# Fitting a minibinder to a viral thymidine kinase

How can a helical protein grip a patch of strands and loops where greasy side chains lie among polar groups? Covering nonpolar surface is rewarding, but stripping water from a polar group is costly unless it finds a new partner. An 89-residue minibinder faces that problem here, on a thymidine kinase from a viral metagenome.

Target sequence: MLSLTLGCMFSGKTTALIQNKVEGVHMILDYDTSDATSYSISLLHSHDGDMVHCIKTKALMSIDISTADIISINEAQFFPDLVSFVQDALKQRKRVYVYGLDGDFQQKPFGDILSLIPFADSYTKLYARCVCGARAPFSKRTSTNTLQYAPHDTYRPSCRDCLTHV

Starting binder: MEEELKIAEKLLKIAKKAAKFADGEAKKQLEEIINDLEYFLENPDEAIEKGKEALEEQIKFFRMVLEMVINKLPGPIKKILKRALRRLQ

Modelled complex:
């Protein structure tokens, strides 16, 4: 089973991950934005203050999943080995939940997460709230940086009107 | 909840023994597990507040990651520590 939860920054994807009640050994994988060269044990925080233990990694295929029943992948758009890992996990009959950005700050596809849609049993797109009050499906970068990979940059959720308004 | 805390104490003991035989990244990962388990055991009010179900999930997580790191250890000590993990049930 493969389930995708997509959406812009601040759309509640991390809360959805933490609130997903599953039975069995649940492995939570989060993309490591630090300089670490191997996985580490950490905490994943939601906006609501909930916490769960997770594994921070830069490479999904480096993680031994043999003891896990359920695998959740946070910030999945950042993993270059996402598709290979998900296919391998499904062959091992793991239940896989994928969470991440469908589009970057320029509304271009972000990583390989969208390529999983044909293999998914289900997918959902979440929305945030724009400063104007409208539903916000987009991540607006507030800096002038043009690099797609900028996990430490500044962002706001945006509706289409506020995205194109200058 | 006392059963889960006793399991956590046993996991901590196994993790500390594993750290004596580990080096490099495996030792670092074991130290992270040890620090998290010590914090968990030293702050039982936080664990109690979250309830039994949340506590059981945390124990399952610690057991899983400890086994992952133990699998990196040399064969003799790996076998001993994996047997100890299985007995925790």
């Amino acid at each position: 089973m493969l389930s995708l939860t997509l959406g812009c920054m601040f759309s509640g994807k991390t809360t959805a991950l933490i609130q997903n009640k599953v039975e069995g050994v649940h492995m939570i994988l989060d993309y490591d934005t630090s300089d670490a060269t191997s996985y580490s044990i950490s905490l994943l925080h939601s906006h609501d203050g909930d916490m769960v233990h997770c594994i921070k990694t830069k490479a999904l295929m480096s993680i031994d999943i043999s003891t896990a029943d359920i695998i959740s992948i946070n910030e999945a758009q950042f993993f270059p080995d996402l598709v290979s890992f998900v296919q391998d996990a499904l062959k091992q009959r793991k239940r896989v939940y994928v969470y991440g950005l469908d589009g970057d700050f320029q509304q271009k596809p972000f990583g390989d997460i969208l390529s999983l849609i044909p293999f998914a049993d289900s997918y959902t797109k979440l929305y945030a709230r724009c400063v104007c009050g409208a539903r916000a499906p987009f991540s607006k970068r507030t800096s002038t940086n043009t690099l797609q990979y900028a996990p430490h940059d500044t962002y706001r959720p945006s509706c289409r009107d506020c995205l194109t308004h200058v | 909840m006392e059963e889960e805390l006793k399991i956590a104490e046993k996991l901590l003991k196994i993790a500390k023994k594993a750290a004596k035989f580990a080096d490099g990244e495996a030792k670092k990962q074991l130290e992270e597990i040890i620090n998290d388990l010590e914090y968990f055991l030293e702050n039982p009010d936080e664990a109690i507040e979250k309830g039994k179900e949340a506590l059981e999930e945390q124990i399952k997580f610690f057991r899983m990651v400890l086994e992952m790191v133990i699998n990196k250890l040399p064969g003799p000590i790996k076998k001993i520590l994996k047997r100890a993990l299985r007995r925790l049930q």

Every structure and every rise or fall in binding below is a computed prediction, unchecked by experiment.

The binder meets the target with helices 2 and 4. Each step mutates the incumbent, the best design so far, and is judged against it. Mutated positions always belong to the binder.

## Step 1: K60R + F61S

Problem: On helix 4, K60 grazes target G24, while F61 rests against target I41, H53, C54 and I55. How do arginine and serine fare in their places?

Solution: The variant ranks far lower and is dropped, with no reliable binding pose. Losing the broad aromatic ring is the likelier cause, though the two mutations are not separated.

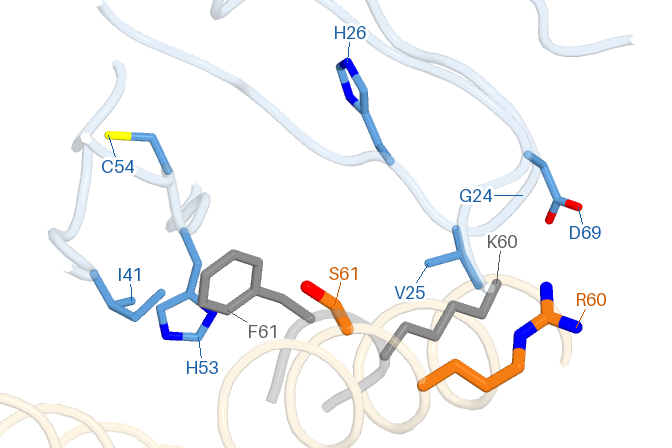
F61S + K60R near target G24, I41, H53 and C54, with old side chains gray, new ones orange and target residues blue. Each close-up shows one of several predicted models, with close polar atoms joined by dashes; the text goes by what most predictions agree on, which may be fewer bonds.

## Step 2: V65D

Problem: V65, on helix 4, sits against target I41 and I55. What does aspartate do here?

Solution: The calculation strongly disfavors it, so valine stays. No convincing complex emerges, probably because two isoleucines offer a carboxylate nothing to replace its water.

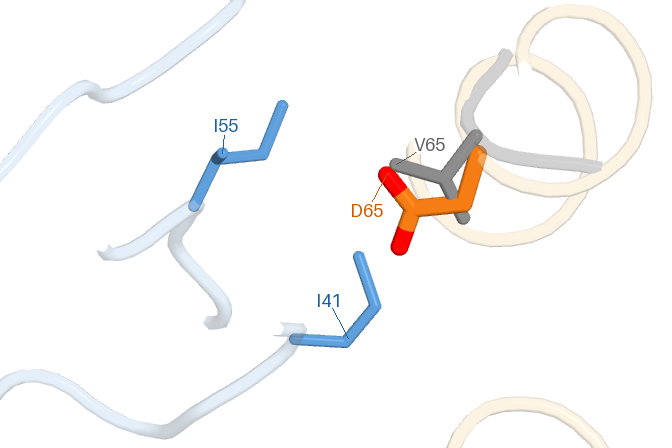
V65D, laid onto the earlier design's pose, beside target I41 and I55.

## Step 3: Q29W + E32N + I33W

Problem: On helix 2, Q29 lies against target Y39 and hydrogen-bonds to it, including its backbone. E32 touches target S40 and I41 and bonds to the I41 backbone, while I33 brushes I41. What follows from two tryptophans and an asparagine?

Solution: This design comes out far behind in the prediction and is discarded. Its placement is uncertain. Lost hydrogen bonds or crowding by the large rings could be responsible.

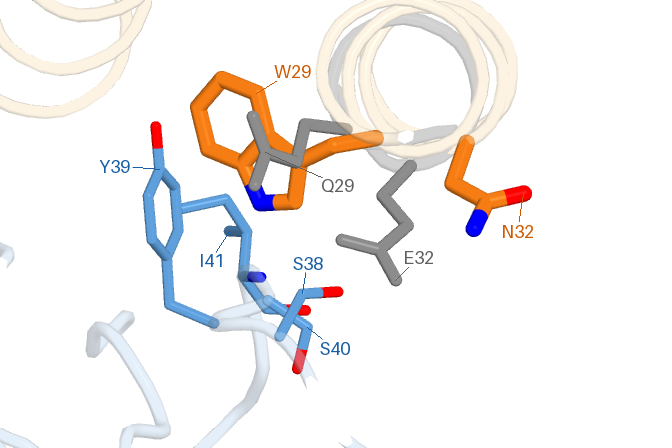
Q29W and E32N beside target S38, Y39, S40 and I41.

## Step 4: Q29E + D36F + M64S

Problem: Q29 bonds to target Y39, D36 on helix 2 skims target I41 and H53, and M64 on helix 4 covers target V25 and M27. How does this trio compare?

Solution: It is far inferior by the score, and the incumbent stands. No dependable pose is found. Serine may leave nonpolar surface uncovered, and glutamate cannot donate hydrogen bonds as glutamine does, but neither is tested alone.

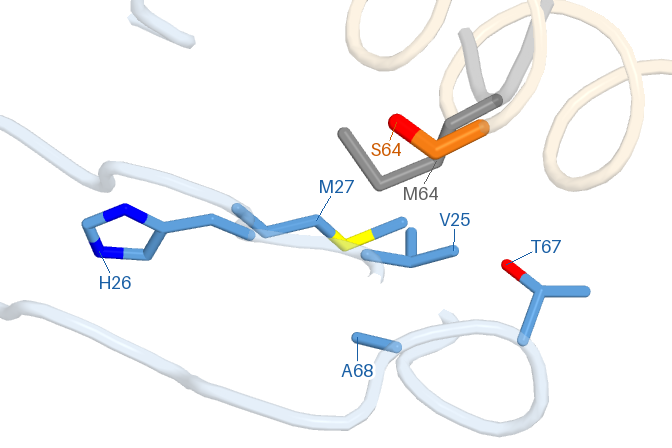
M64S near target V25, M27 and A68.

## Step 5: E25L + E57V + E67N

Problem: E25 on helix 2 leans on target S38. On helix 4, E57 and E67 just reach target V22 and T67, respectively. What happens when all three glutamates are replaced?

Solution: The variant is predicted to bind much worse, cannot be placed with confidence, and is set aside. Such light original contacts do not explain the size of the loss.

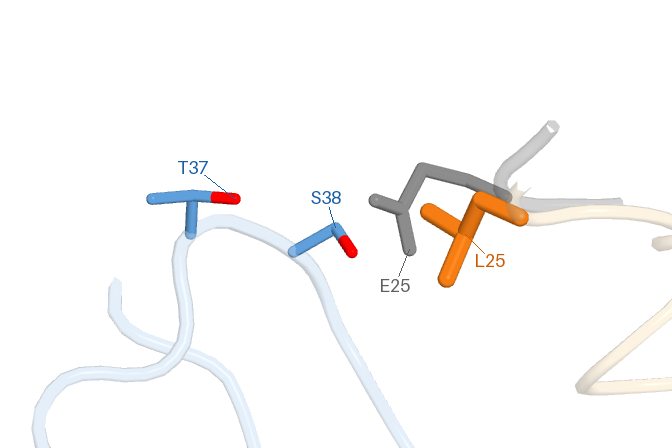
E25L beside target T37 and S38.

## Step 6: E57R

Problem: E57 has only its glancing contact with target V22. How does reversing its charge play out?

Solution: The design ranks higher and becomes the incumbent. R57 lies near target K21, another positive charge, so the contacts do not account for the gain.

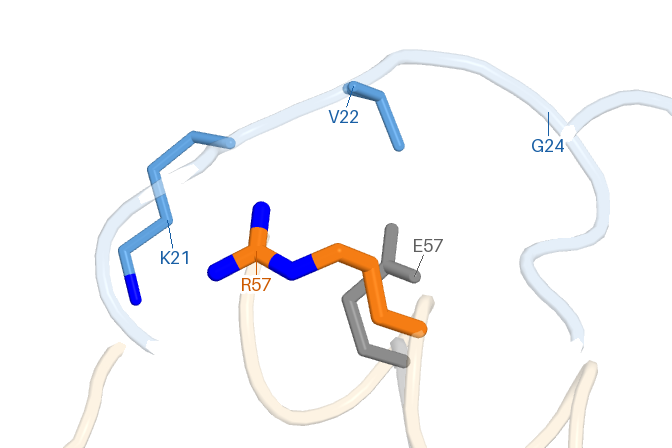
E57R near target K21, V22 and G24.

## Step 7: R57S + N71K

Problem: R57 neighbors target K21, and N71 on helix 4 hardly reaches target D64. What do serine and lysine bring?

Solution: The calculation favors the pair, and both are carried forward. S57 has no lasting target contact, while K71 forms a salt bridge with target D64 and a hydrogen bond to target S66. Binder Q58 and K72 also gain packing against target H53 and Y39, respectively. The new charge pair plausibly helps, but its share cannot be separated from that of R57S.

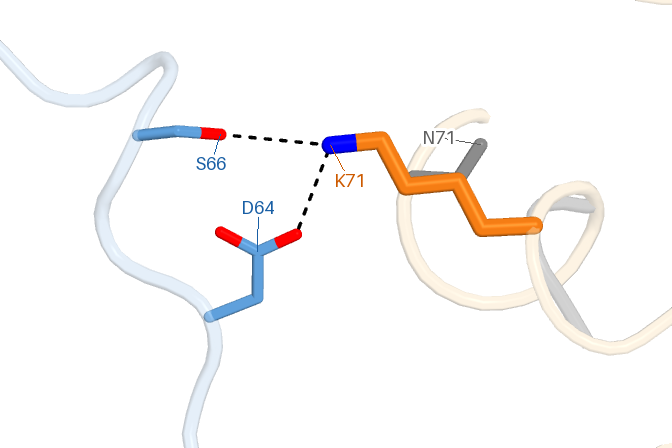
N71K beside target D64 and S66.

## Step 8: D36H

Problem: In the incumbent, D36 rests against target H53. How does histidine compare?

Solution: Histidine comes out ahead in the prediction and is kept. H36 nestles against target I41, S42, L43 and H53, with hydrogen bonds to H53 and the I41 backbone. Its ring seems to suit this mixed surface by covering nonpolar atoms while pairing with polar ones.

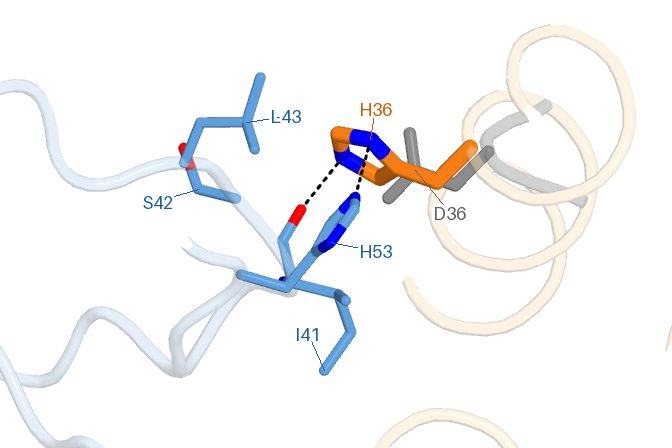
D36H among target I41, S42, L43 and H53.

## Step 9: E25F + F61M

Problem: E25 touches target S38, and F61 spans target I41, H53, C54 and I55. What is the effect of phenylalanine at 25 and methionine at 61?

Solution: The design ranks much lower and is rejected, with no trustworthy pose. Flexible methionine may be a poor substitute for a flat ring, although E25F could also be responsible.

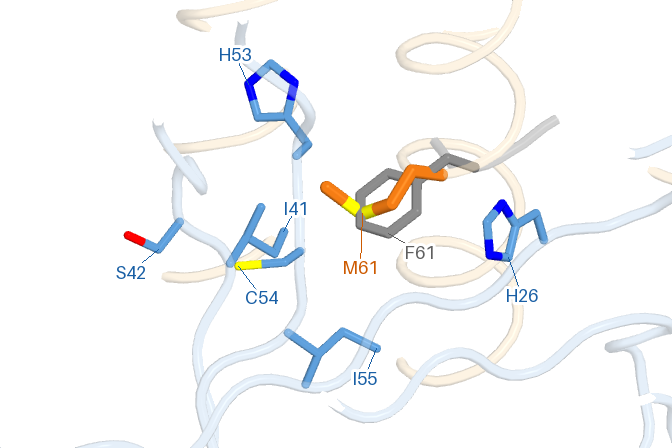
F61M near target I41, H53, C54 and I55.

## Step 10: M64K

Problem: M64 now contacts target V25, M27 and A68. How does lysine, another long chain, perform?

Solution: Predicted binding is far worse, so methionine remains. The complex has no settled arrangement. Length is apparently insufficient when it brings a charge into a nonpolar patch.

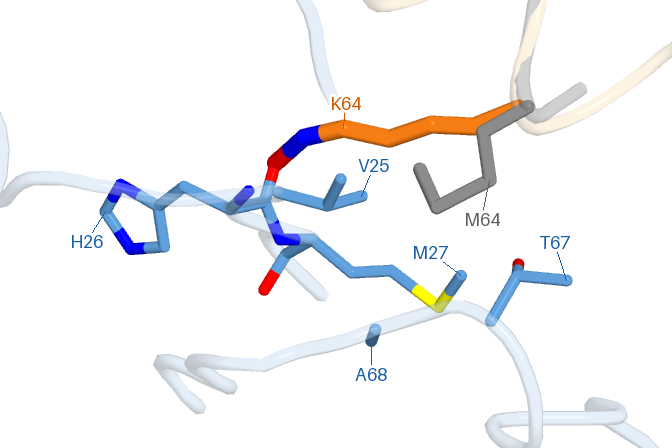
M64K near target V25, M27 and A68.

## Step 11: Q29N + I33F + K60R

Problem: Q29 lies on target Y39 and bonds to its backbone, I33 contacts target I41, and K60 brushes target G24 and V25. Where do these three mutations leave the design?

Solution: Far behind in the prediction, and none is kept. N29 still touches Y39 but loses the backbone bond, F33 stays on I41, and R60 settles against V25. Binder E25 gains a hydrogen bond to target S38, while binder E32 loses its packing on target S40. Asparagine may be too short to reach the backbone, though the other mutations could contribute.

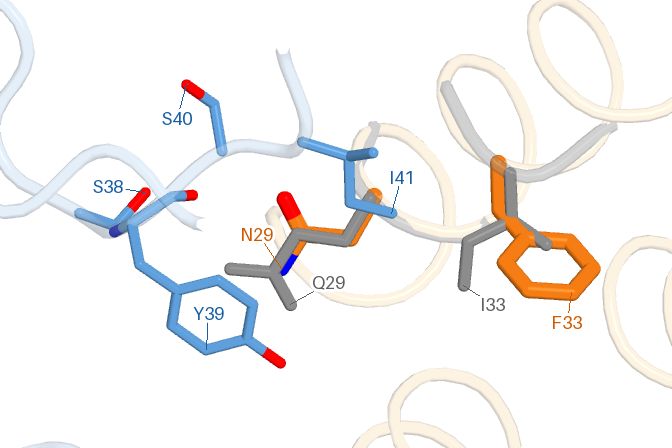
Q29N + I33F beside target S38, Y39, S40 and I41.

## Step 12: F62L + M64G

Problem: On helix 4, F62 contacts target H53, and M64 covers target V25, M27 and A68. What do leucine and glycine change?

Solution: The pair is heavily disfavored by the calculation and goes no further. No credible pose results. Glycine removes nonpolar packing and can loosen a helix, which may explain the loss; leucine's part is unknown.

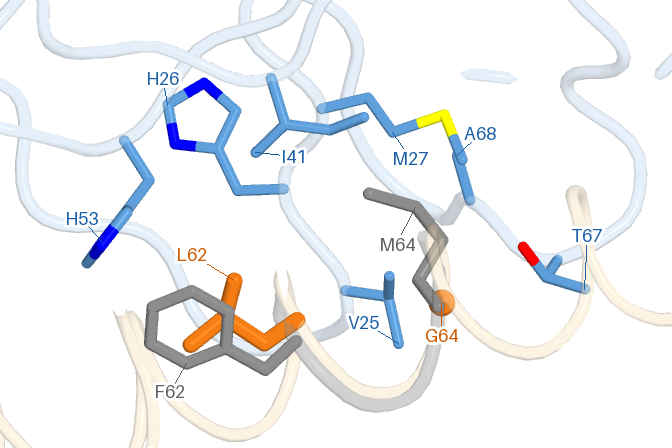
M64G + F62L near target V25, M27, H53 and A68.

## Step 13: K79R

Problem: K79, on helix 5, has no persistent target contact. Does arginine alter the ranking?

Solution: The two rank about level, and the incumbent stays. R79 also remains off the interface, probably leaving the swap little to affect.

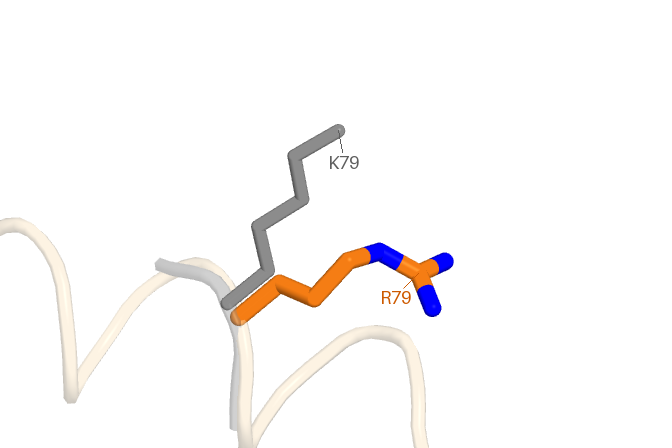
K79R, with no target residue close enough to draw.

## Step 14: P76K

Problem: P76, also on helix 5, makes no regular contact with the target. What does lysine do?

Solution: The prediction is essentially unchanged, and proline is retained. K76 finds no steady partner either, which likely explains the tie.

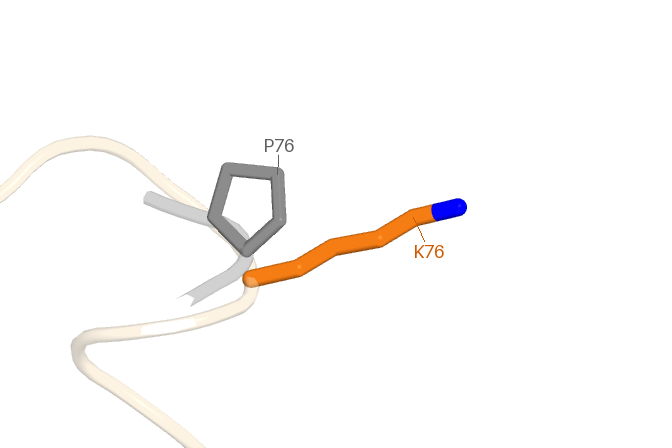
P76K, with no target residue near enough to show.

## Step 15: L5F + E25P + S57R

Problem: L5 on helix 1 and S57 on helix 4 lack stable target contacts, while E25 touches target S38. How does this combination fare?

Solution: It is superior by the score, and all three mutations are adopted. F5 stays off the interface, P25 keeps the S38 contact, and R57 presses against target K21 despite their like charges. Added packing or a stiffer backbone at proline might help, but the contacts give no clear explanation and no mutation is isolated.

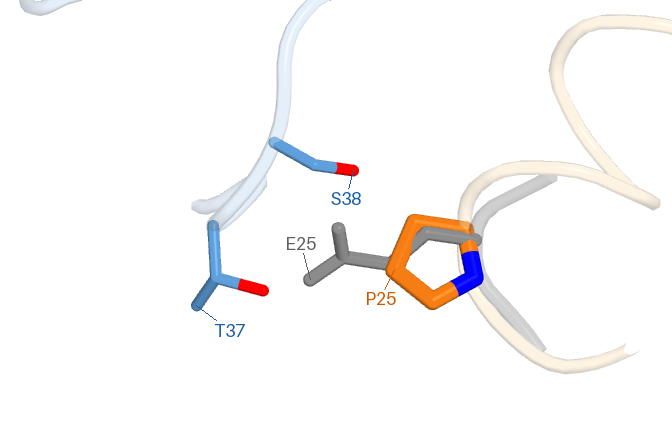
E25P beside target T37 and S38.

## The resulting design

The best design overall comes from step 15 and carries L5F, E25P, D36H, E57R and N71K. It ranks far higher than the start, with a confidently predicted interface.

Final binder: MEEEFKIAEKLLKIAKKAAKFADGPAKKQLEEIINHLEYFLENPDEAIEKGKEALERQIKFFRMVLEMVIKKLPGPIKKILKRALRRLQ

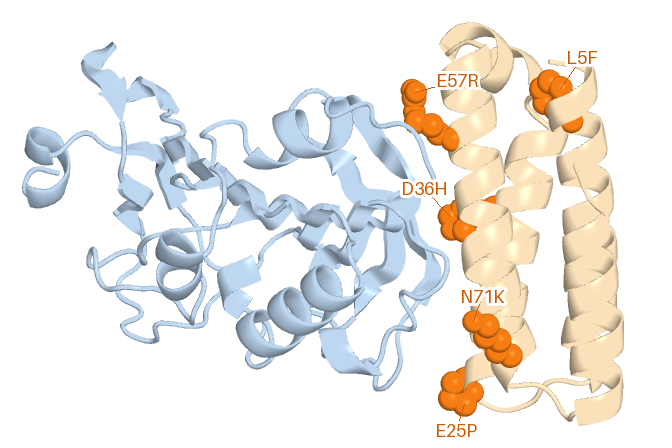
The final complex, with the target pale blue, the binder pale orange and side chains that differ from the start as orange spheres.

## What this target wants

The predictions favor a nonpolar face on binder helix 4. F61 and V65 cover target I41 and I55, M64 covers target V25, M27 and A68, and M68 lies on target M27, Y39 and I55. Charge is strongly disfavored in the single mutations V65D and M64K. Every variant replacing F61 or shrinking M64 also ranks far lower, though always with other mutations present.

On helix 2, the predictions favor side chains that both pack and hydrogen-bond: Q29 at target Y39, and E32 and H36 at the target I41 backbone. Histidine at 36 has the clearest support, while all variants replacing Q29 fall far behind.

At the rim, the favored design pairs K71 with target D64 and S66, and K72 with target Y39. Arginine outranks glutamate at 57 for reasons the contacts leave open, and the mutations tried at 76 and 79 make little difference. Overall, the calculation favors keeping charge out of the nonpolar center and giving the polar groups around it partners within reach.